The starting design was a 65-residue helical minibinder modelled against an acyltransferase from Gammaproteobacteria. It sat with its third helix along the target's N-terminal helix, reaching the neighboring loops at one end.

Target sequence: MSFLILKLYRFKYFLQKISGTVVYGKNVSLHYFGNFLVFKNKNLNAKIVLGDDVYVGKFFDLHTSSKITLSDGVVLSDYVYMSTVAHGISPRDGFIMKQDWYDRGEIYIGENSFIGHGAKVFGNVTLGEWCIVGAGSIVTKSFPSFSMIAGNPARLIKKYNNETNCWESVSDIE

Starting binder: MPKSFAELLKDPEFRRELKKFKDAVKELIDDAASGKESRRDFLMDLAAVVEALIALVELYMASKQ

Structure prediction before any mutation:
Amino acid sequence: MSFLILKLYRFKYFLQKISGTVVYGKNVSLHYFGNFLVFKNKNLNAKIVLGDDVYVGKFFDLHTSSKITLSDGVVLSDYVYMSTVAHGISPRDGFIMKQDWYDRGEIYIGENSFIGHGAKVFGNVTLGEWCIVGAGSIVTKSFPSFSMIAGNPARLIKKYNNETNCWESVSDIE
Amino acid sequence: MPKSFAELLKDPEFRRELKKFKDAVKELIDDAASGKESRRDFLMDLAAVVEALIALVELYMASKQ
Repeated sequence: MSFLILKLYRFKYFLQKISGTVVYGKNVSLHYFGNFLVFKNKNLNAKIVLGDDVYVGKFFDLHTSSKITLSDGVVLSDYVYMSTVAHGISPRDGFIMKQDWYDRGEIYIGENSFIGHGAKVFGNVTLGEWCIVGAGSIVTKSFPSFSMIAGNPARLIKKYNNETNCWESVSDIE
Repeated sequence: MPKSFAELLKDPEFRRELKKFKDAVKELIDDAASGKESRRDFLMDLAAVVEALIALVELYMASKQ
């Protein structure tokens, strides 16, 4: 692959940084082939916030008309999708493509959380710190700190037990 | 065989991406010419032009393999 393409991605990221639409902490690592799509909204100052020591893998695609926050130490693997934006889907309001766009609500990913390969997160979602999202998961609701979640829709599968220092399965709970 | 540039210009996928690039450049120019564009909005428009250029360059390089 030509070094030209890689330089163009770096230039795109730089423009998005200096525009203030993507806000960087220290030591942020972004891989190539990514897309930040921050919608122009005169009434909202939409942005994506990347905390300190954030890593984002290849082919990321983050869409917002409100806010996506990746807190310090968050890791997105490759092919992670996030969106706060949707069409209206009411049958009473006409064809979907004719319905107004709206923002579902912000996405907040707590410190040191890991979003697995190919996972998708839709607003309005808050994940606490040290959450682990399994590969290919579809996250449509919030989970507290130290949750391991997976599936479509994502469900809690393990919790971290600080006393035993283990991720413990919740499937043993009746 | 690699596609000639003439063949590429007839490719529906390439034509769709070329239209996106043209539209992005038009938006950059129109917004700048309005005299009311913020620095933020100008840089967002410029980033969109770069995004569309990346798509065209990727298709061009794929056509030459």

Binder residues L43, L46, A47, V50, L53, I54 and V57 formed a nonpolar stripe against the target helix, from I5 to S19. The binder's E27, D31 and D45 made salt bridges with target K40, and its E51 paired with target K12. All structures and effects here were computed rather than measured, each effect coming from a comparison of predicted interfaces. Each variant was built on the best design so far, the incumbent, and judged against it.

The binder mutation R39L was predicted to bind worse than the start. R39, near the beginning of helix 3, had hydrogen-bonded to the backbone of target I18. A leucine side chain cannot do that, which may explain the loss, although the variant could not be placed reliably on the target.

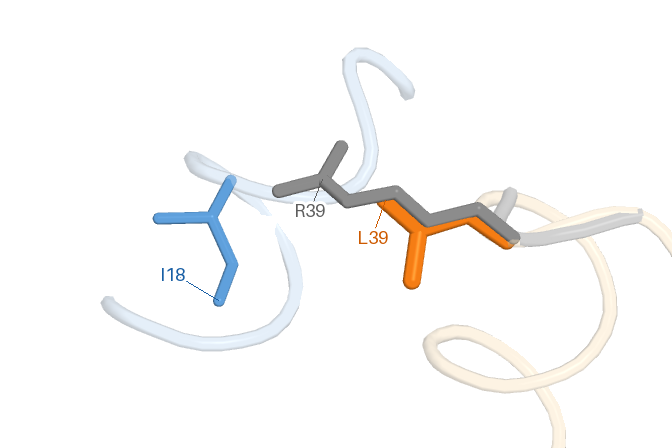
R39L beside target I18, overlaid on the earlier pose, with the old side chain in gray, the new one in orange and the target in blue. Throughout, dashed lines are the polar contacts of just the one model drawn; the text counts only contacts that most of the models share.

R39M was also expected to be a weaker binder, and its position on the target was uncertain. Methionine keeps much of arginine's length and flexibility, so reach alone apparently could not replace the polar tip that had met target I18.

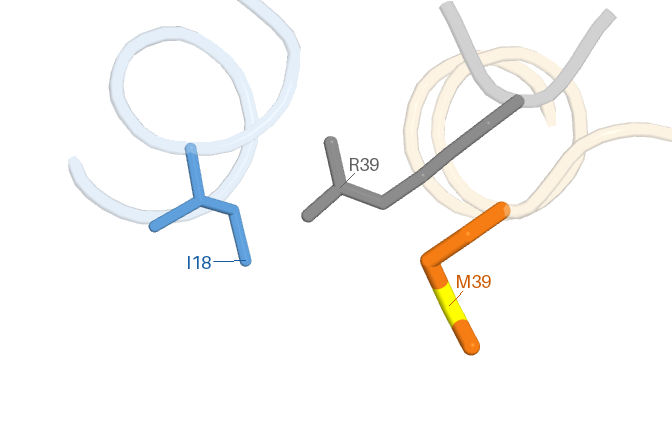
R39M shown with target I18.

I54D was predicted to destabilize the complex. I54 had rested against target L8 and Y9, and no dependable arrangement emerged with aspartate. A short, charged side chain would probably give up that packing and be costly to strip of water.

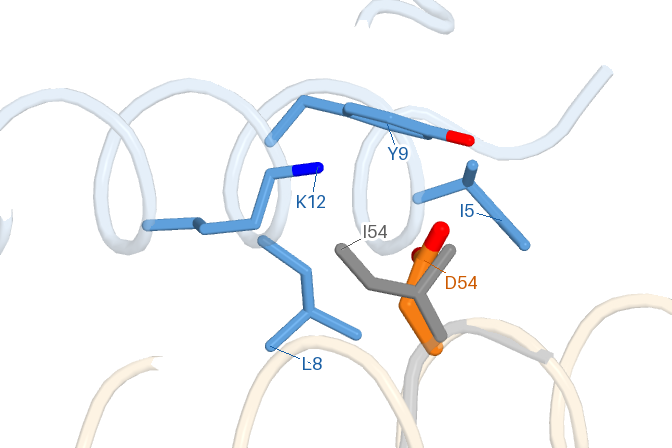
I54D overlaid on the earlier pose, with target I5, L8, Y9 and K12.

E58M was predicted to bind far better and became the incumbent. Glutamate, late in helix 3, had touched target I5 and hydrogen-bonded to Y9. Methionine gave up that bond, kept I5 and reached F33 in a target loop, while binder V57 gained contact with target L4. This largely nonpolar corner seemed better served by a flexible hydrophobic side chain than by a charge.

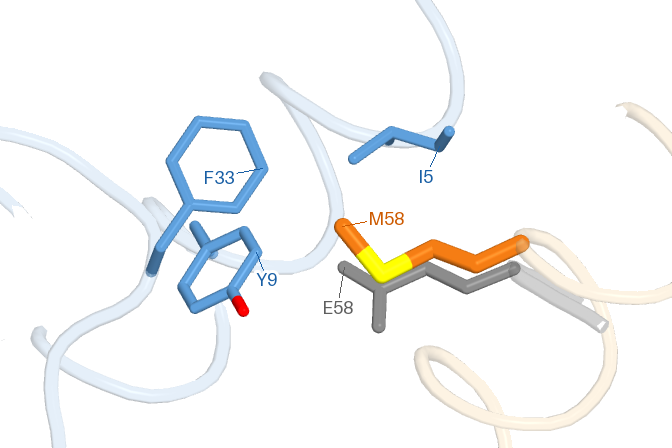
E58M among target I5, Y9 and F33.

On that background, I54W was predicted to bind far worse. Isoleucine's fit against target L8 and Y9 gave way to an ill-defined complex. Since tryptophan is also hydrophobic, the likely trouble was the size and shape of its ring system.

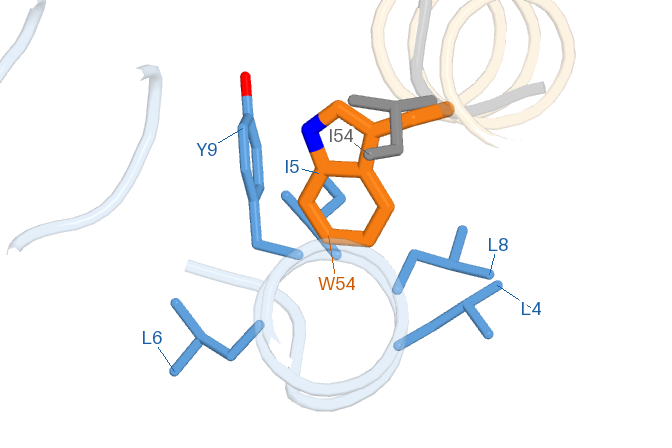
I54W superimposed on the earlier pose, with target L4, I5, L6, L8 and Y9.

D41P was predicted to destabilize the complex severely. D41 had lain against target K40, whereas the variant had no trustworthy placement. Proline restricts the backbone and lacks an amide hydrogen, so it may have distorted the early part of helix 3 that faced the target's loops.

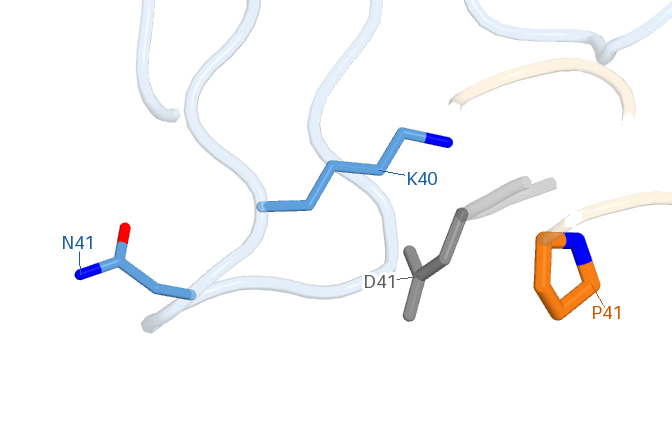
D41P near target K40 and N41.

With L46Y, the design was expected to be a much weaker binder. L46 had made a leucine-to-leucine contact with target L15. The new contacts could not be established, but a rigid ring with a polar hydroxyl plausibly fitted poorly between the helices.

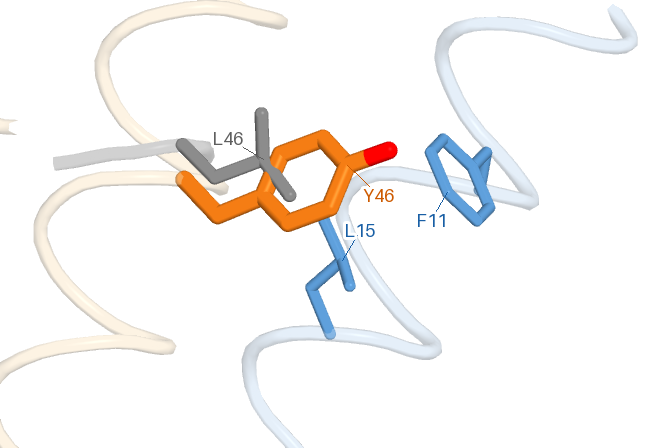
L46Y alongside target F11 and L15.

R39N was predicted to bind far worse than the incumbent, with no settled binding mode. Asparagine can donate hydrogen bonds, but was probably too short to reach the backbone of target I18. Together with leucine and methionine, it suggested that this position needed both length and a donor, and perhaps the positive charge too.

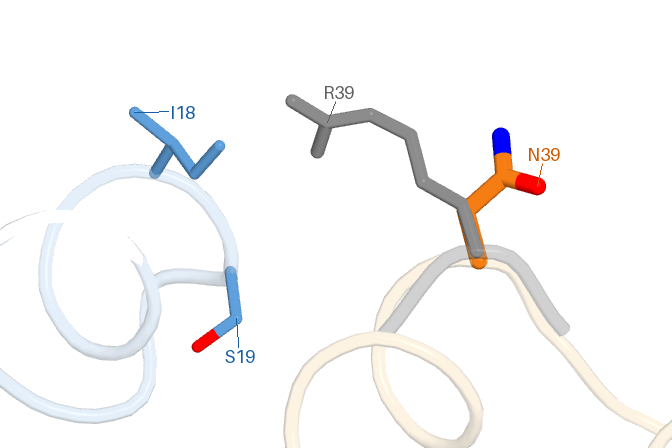
R39N with target I18 and S19.

Next door, R40Y was predicted to destabilize the complex greatly. R40 had leaned on target T21 and hydrogen-bonded to the backbone of A46, both in loops. Tyrosine left the docking uncertain, perhaps because its stiff ring could not follow arginine's path to that backbone.

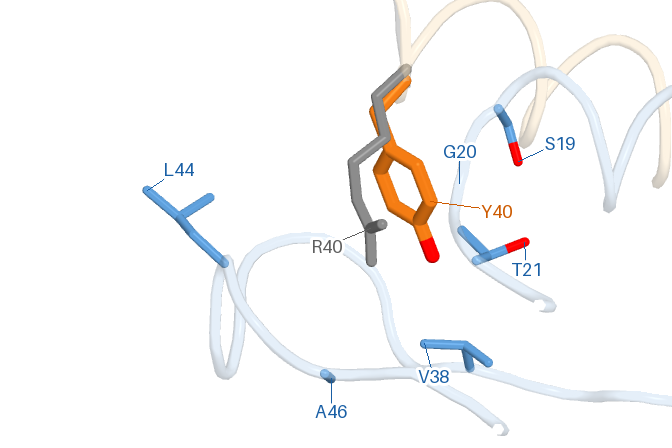
R40Y overlaid on the earlier pose, with target S19, G20, T21, V38, L44 and A46.

M61E was predicted to stabilize the complex and was carried forward with E58M. Near the binder's C-terminus, methionine had contacted target I5. Glutamate retained that contact and added a hydrogen bond to target S2. At this edge of the interface, a carboxylate could presumably find a polar partner while staying partly in water.

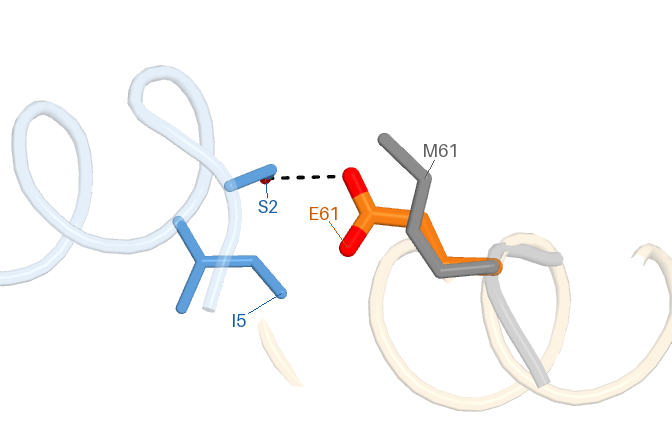
M61E beside target S2 and I5.

V50E was expected to make a far weaker binder. V50 had sat in the middle of the stripe, against target L8, F11 and K12, and the variant found no convincing seat. Burying a charge there probably cost more than pairing with the nearby lysine could repay.

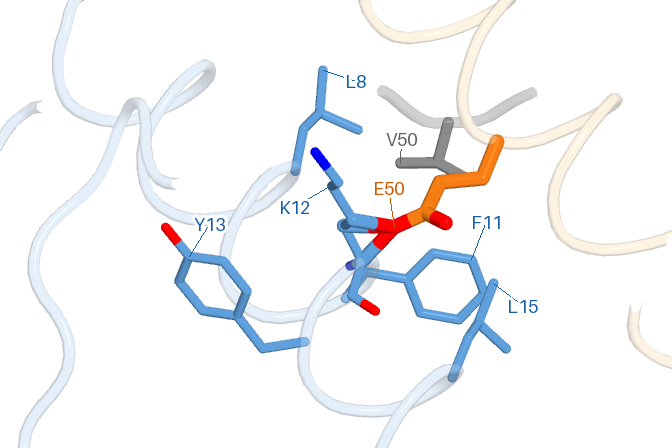
V50E among target L8, F11, K12, Y13 and L15.

I54Y was predicted to bind much worse. Tyrosine touched target I5 and Y9 and even hydrogen-bonded to Y9, but it lost isoleucine's contact with L8. Binder M58 also lost the contacts it made in the incumbent with target Y9 and F33. The ring apparently disturbed its neighbor's packing, and, taken with aspartate and tryptophan, it pointed to a need for a compact aliphatic residue at position 54.

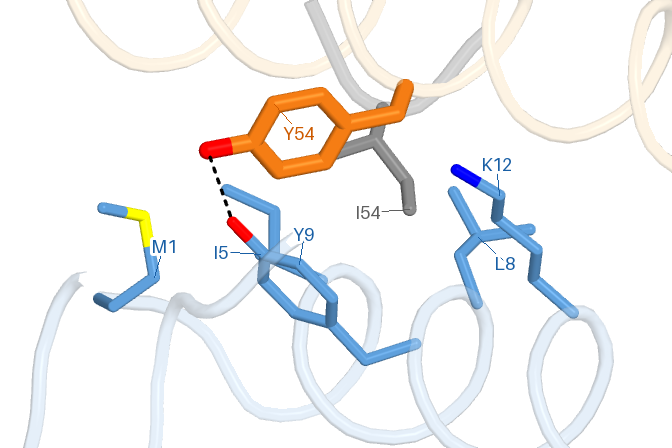
I54Y with target M1, I5, L8, Y9 and K12.

The double mutation E51H and A55P was predicted to bind better, and both changes entered the incumbent. Histidine replaced glutamate's salt bridge to target K12 with a hydrogen bond, still lay against that lysine, and also reached N35 on a target strand. Position 55 had no persistent target contact as either alanine or proline. The broader contact of histidine offered a possible explanation, but proline can bend a helix, and neither mutation was tested alone, so the credit could not be assigned.

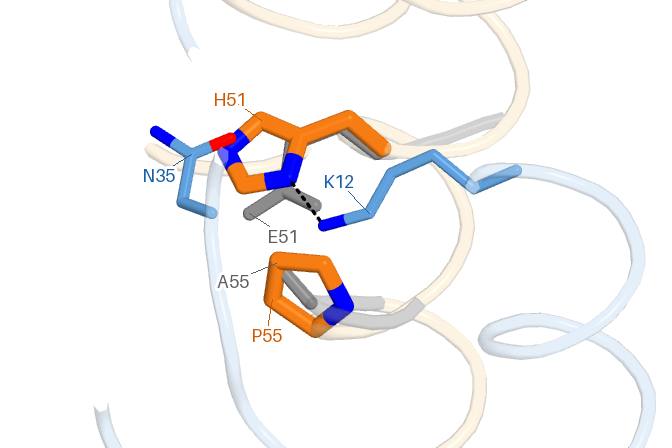
E51H and A55P, with target K12 and N35.

L46H combined with M58R was predicted to destabilize the complex markedly. L46 had met target L15, and M58 had by then nestled against target M1, I5 and F33. The variant's orientation was unresolved. Both mutations put polar groups onto nonpolar patches, so either or both could have been responsible.

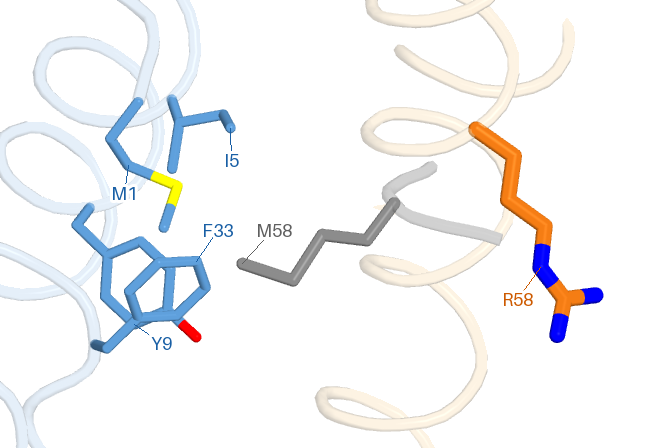
M58R from the double mutant, with target M1, I5, Y9 and F33.

D45N was predicted to bind about as well as the incumbent and was not kept. The salt bridge to target K40 became a hydrogen bond. A neutral partner seemed sufficient, possibly because binder E27 and D31 already supplied negative charge around that lysine.

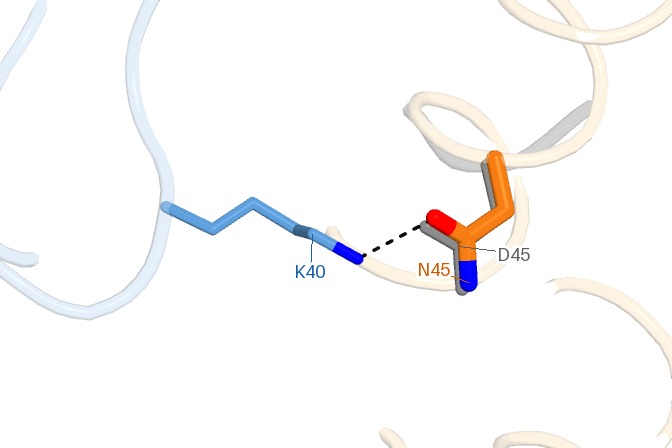
D45N facing target K40.

A47L was expected to be a much weaker binder. Alanine had touched only target L15, whereas leucine reached K12 and Q16 as well. Elsewhere, however, binder E27 lost its salt bridge to target K40, M44 came off target V38, and V50 came off target L8. The larger side chain seemed to act as a wedge, gaining local contacts at the expense of the wider fit.

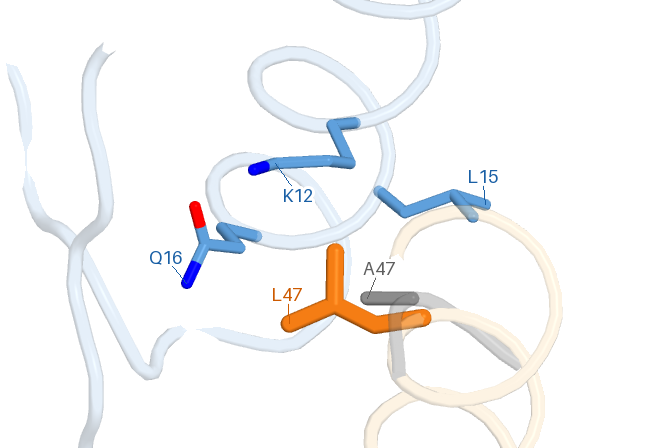
A47L against target K12, L15 and Q16.

The best design overall carried E51H, A55P, E58M and M61E. It was predicted to bind far better than the start, and its interface was modelled with confidence.

Final binder: MPKSFAELLKDPEFRRELKKFKDAVKELIDDAASGKESRRDFLMDLAAVVHALIPLVMLYEASKQ

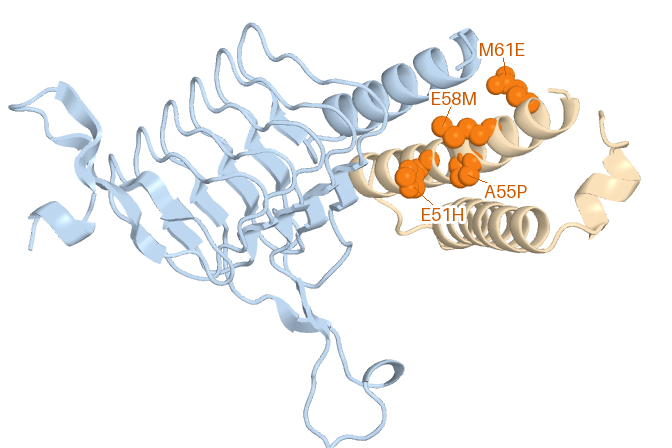
The whole final complex, with the target in pale blue, the binder in pale orange and the side chains that differ from the start as orange spheres.

For this target, the predictions favored a closely fitted aliphatic stripe along the N-terminal helix: leucine at binder position 46, a small residue at 47, and compact branched side chains at 50 and 54, extended by methionine at 58 toward target F33. Around that core they favored arginines at 39 and 40 to bond with the target backbone, acidic or hydrogen-bonding partners for target K40, and glutamate at 61 for target S2. Histidine at 51 and proline at 55 were supported only as a pair. They argued against charge at 50 or 54, aromatic rings at 40, 46 or 54, extra bulk at 47 and proline at 41, and against any added contact that came at the price of the surrounding packing.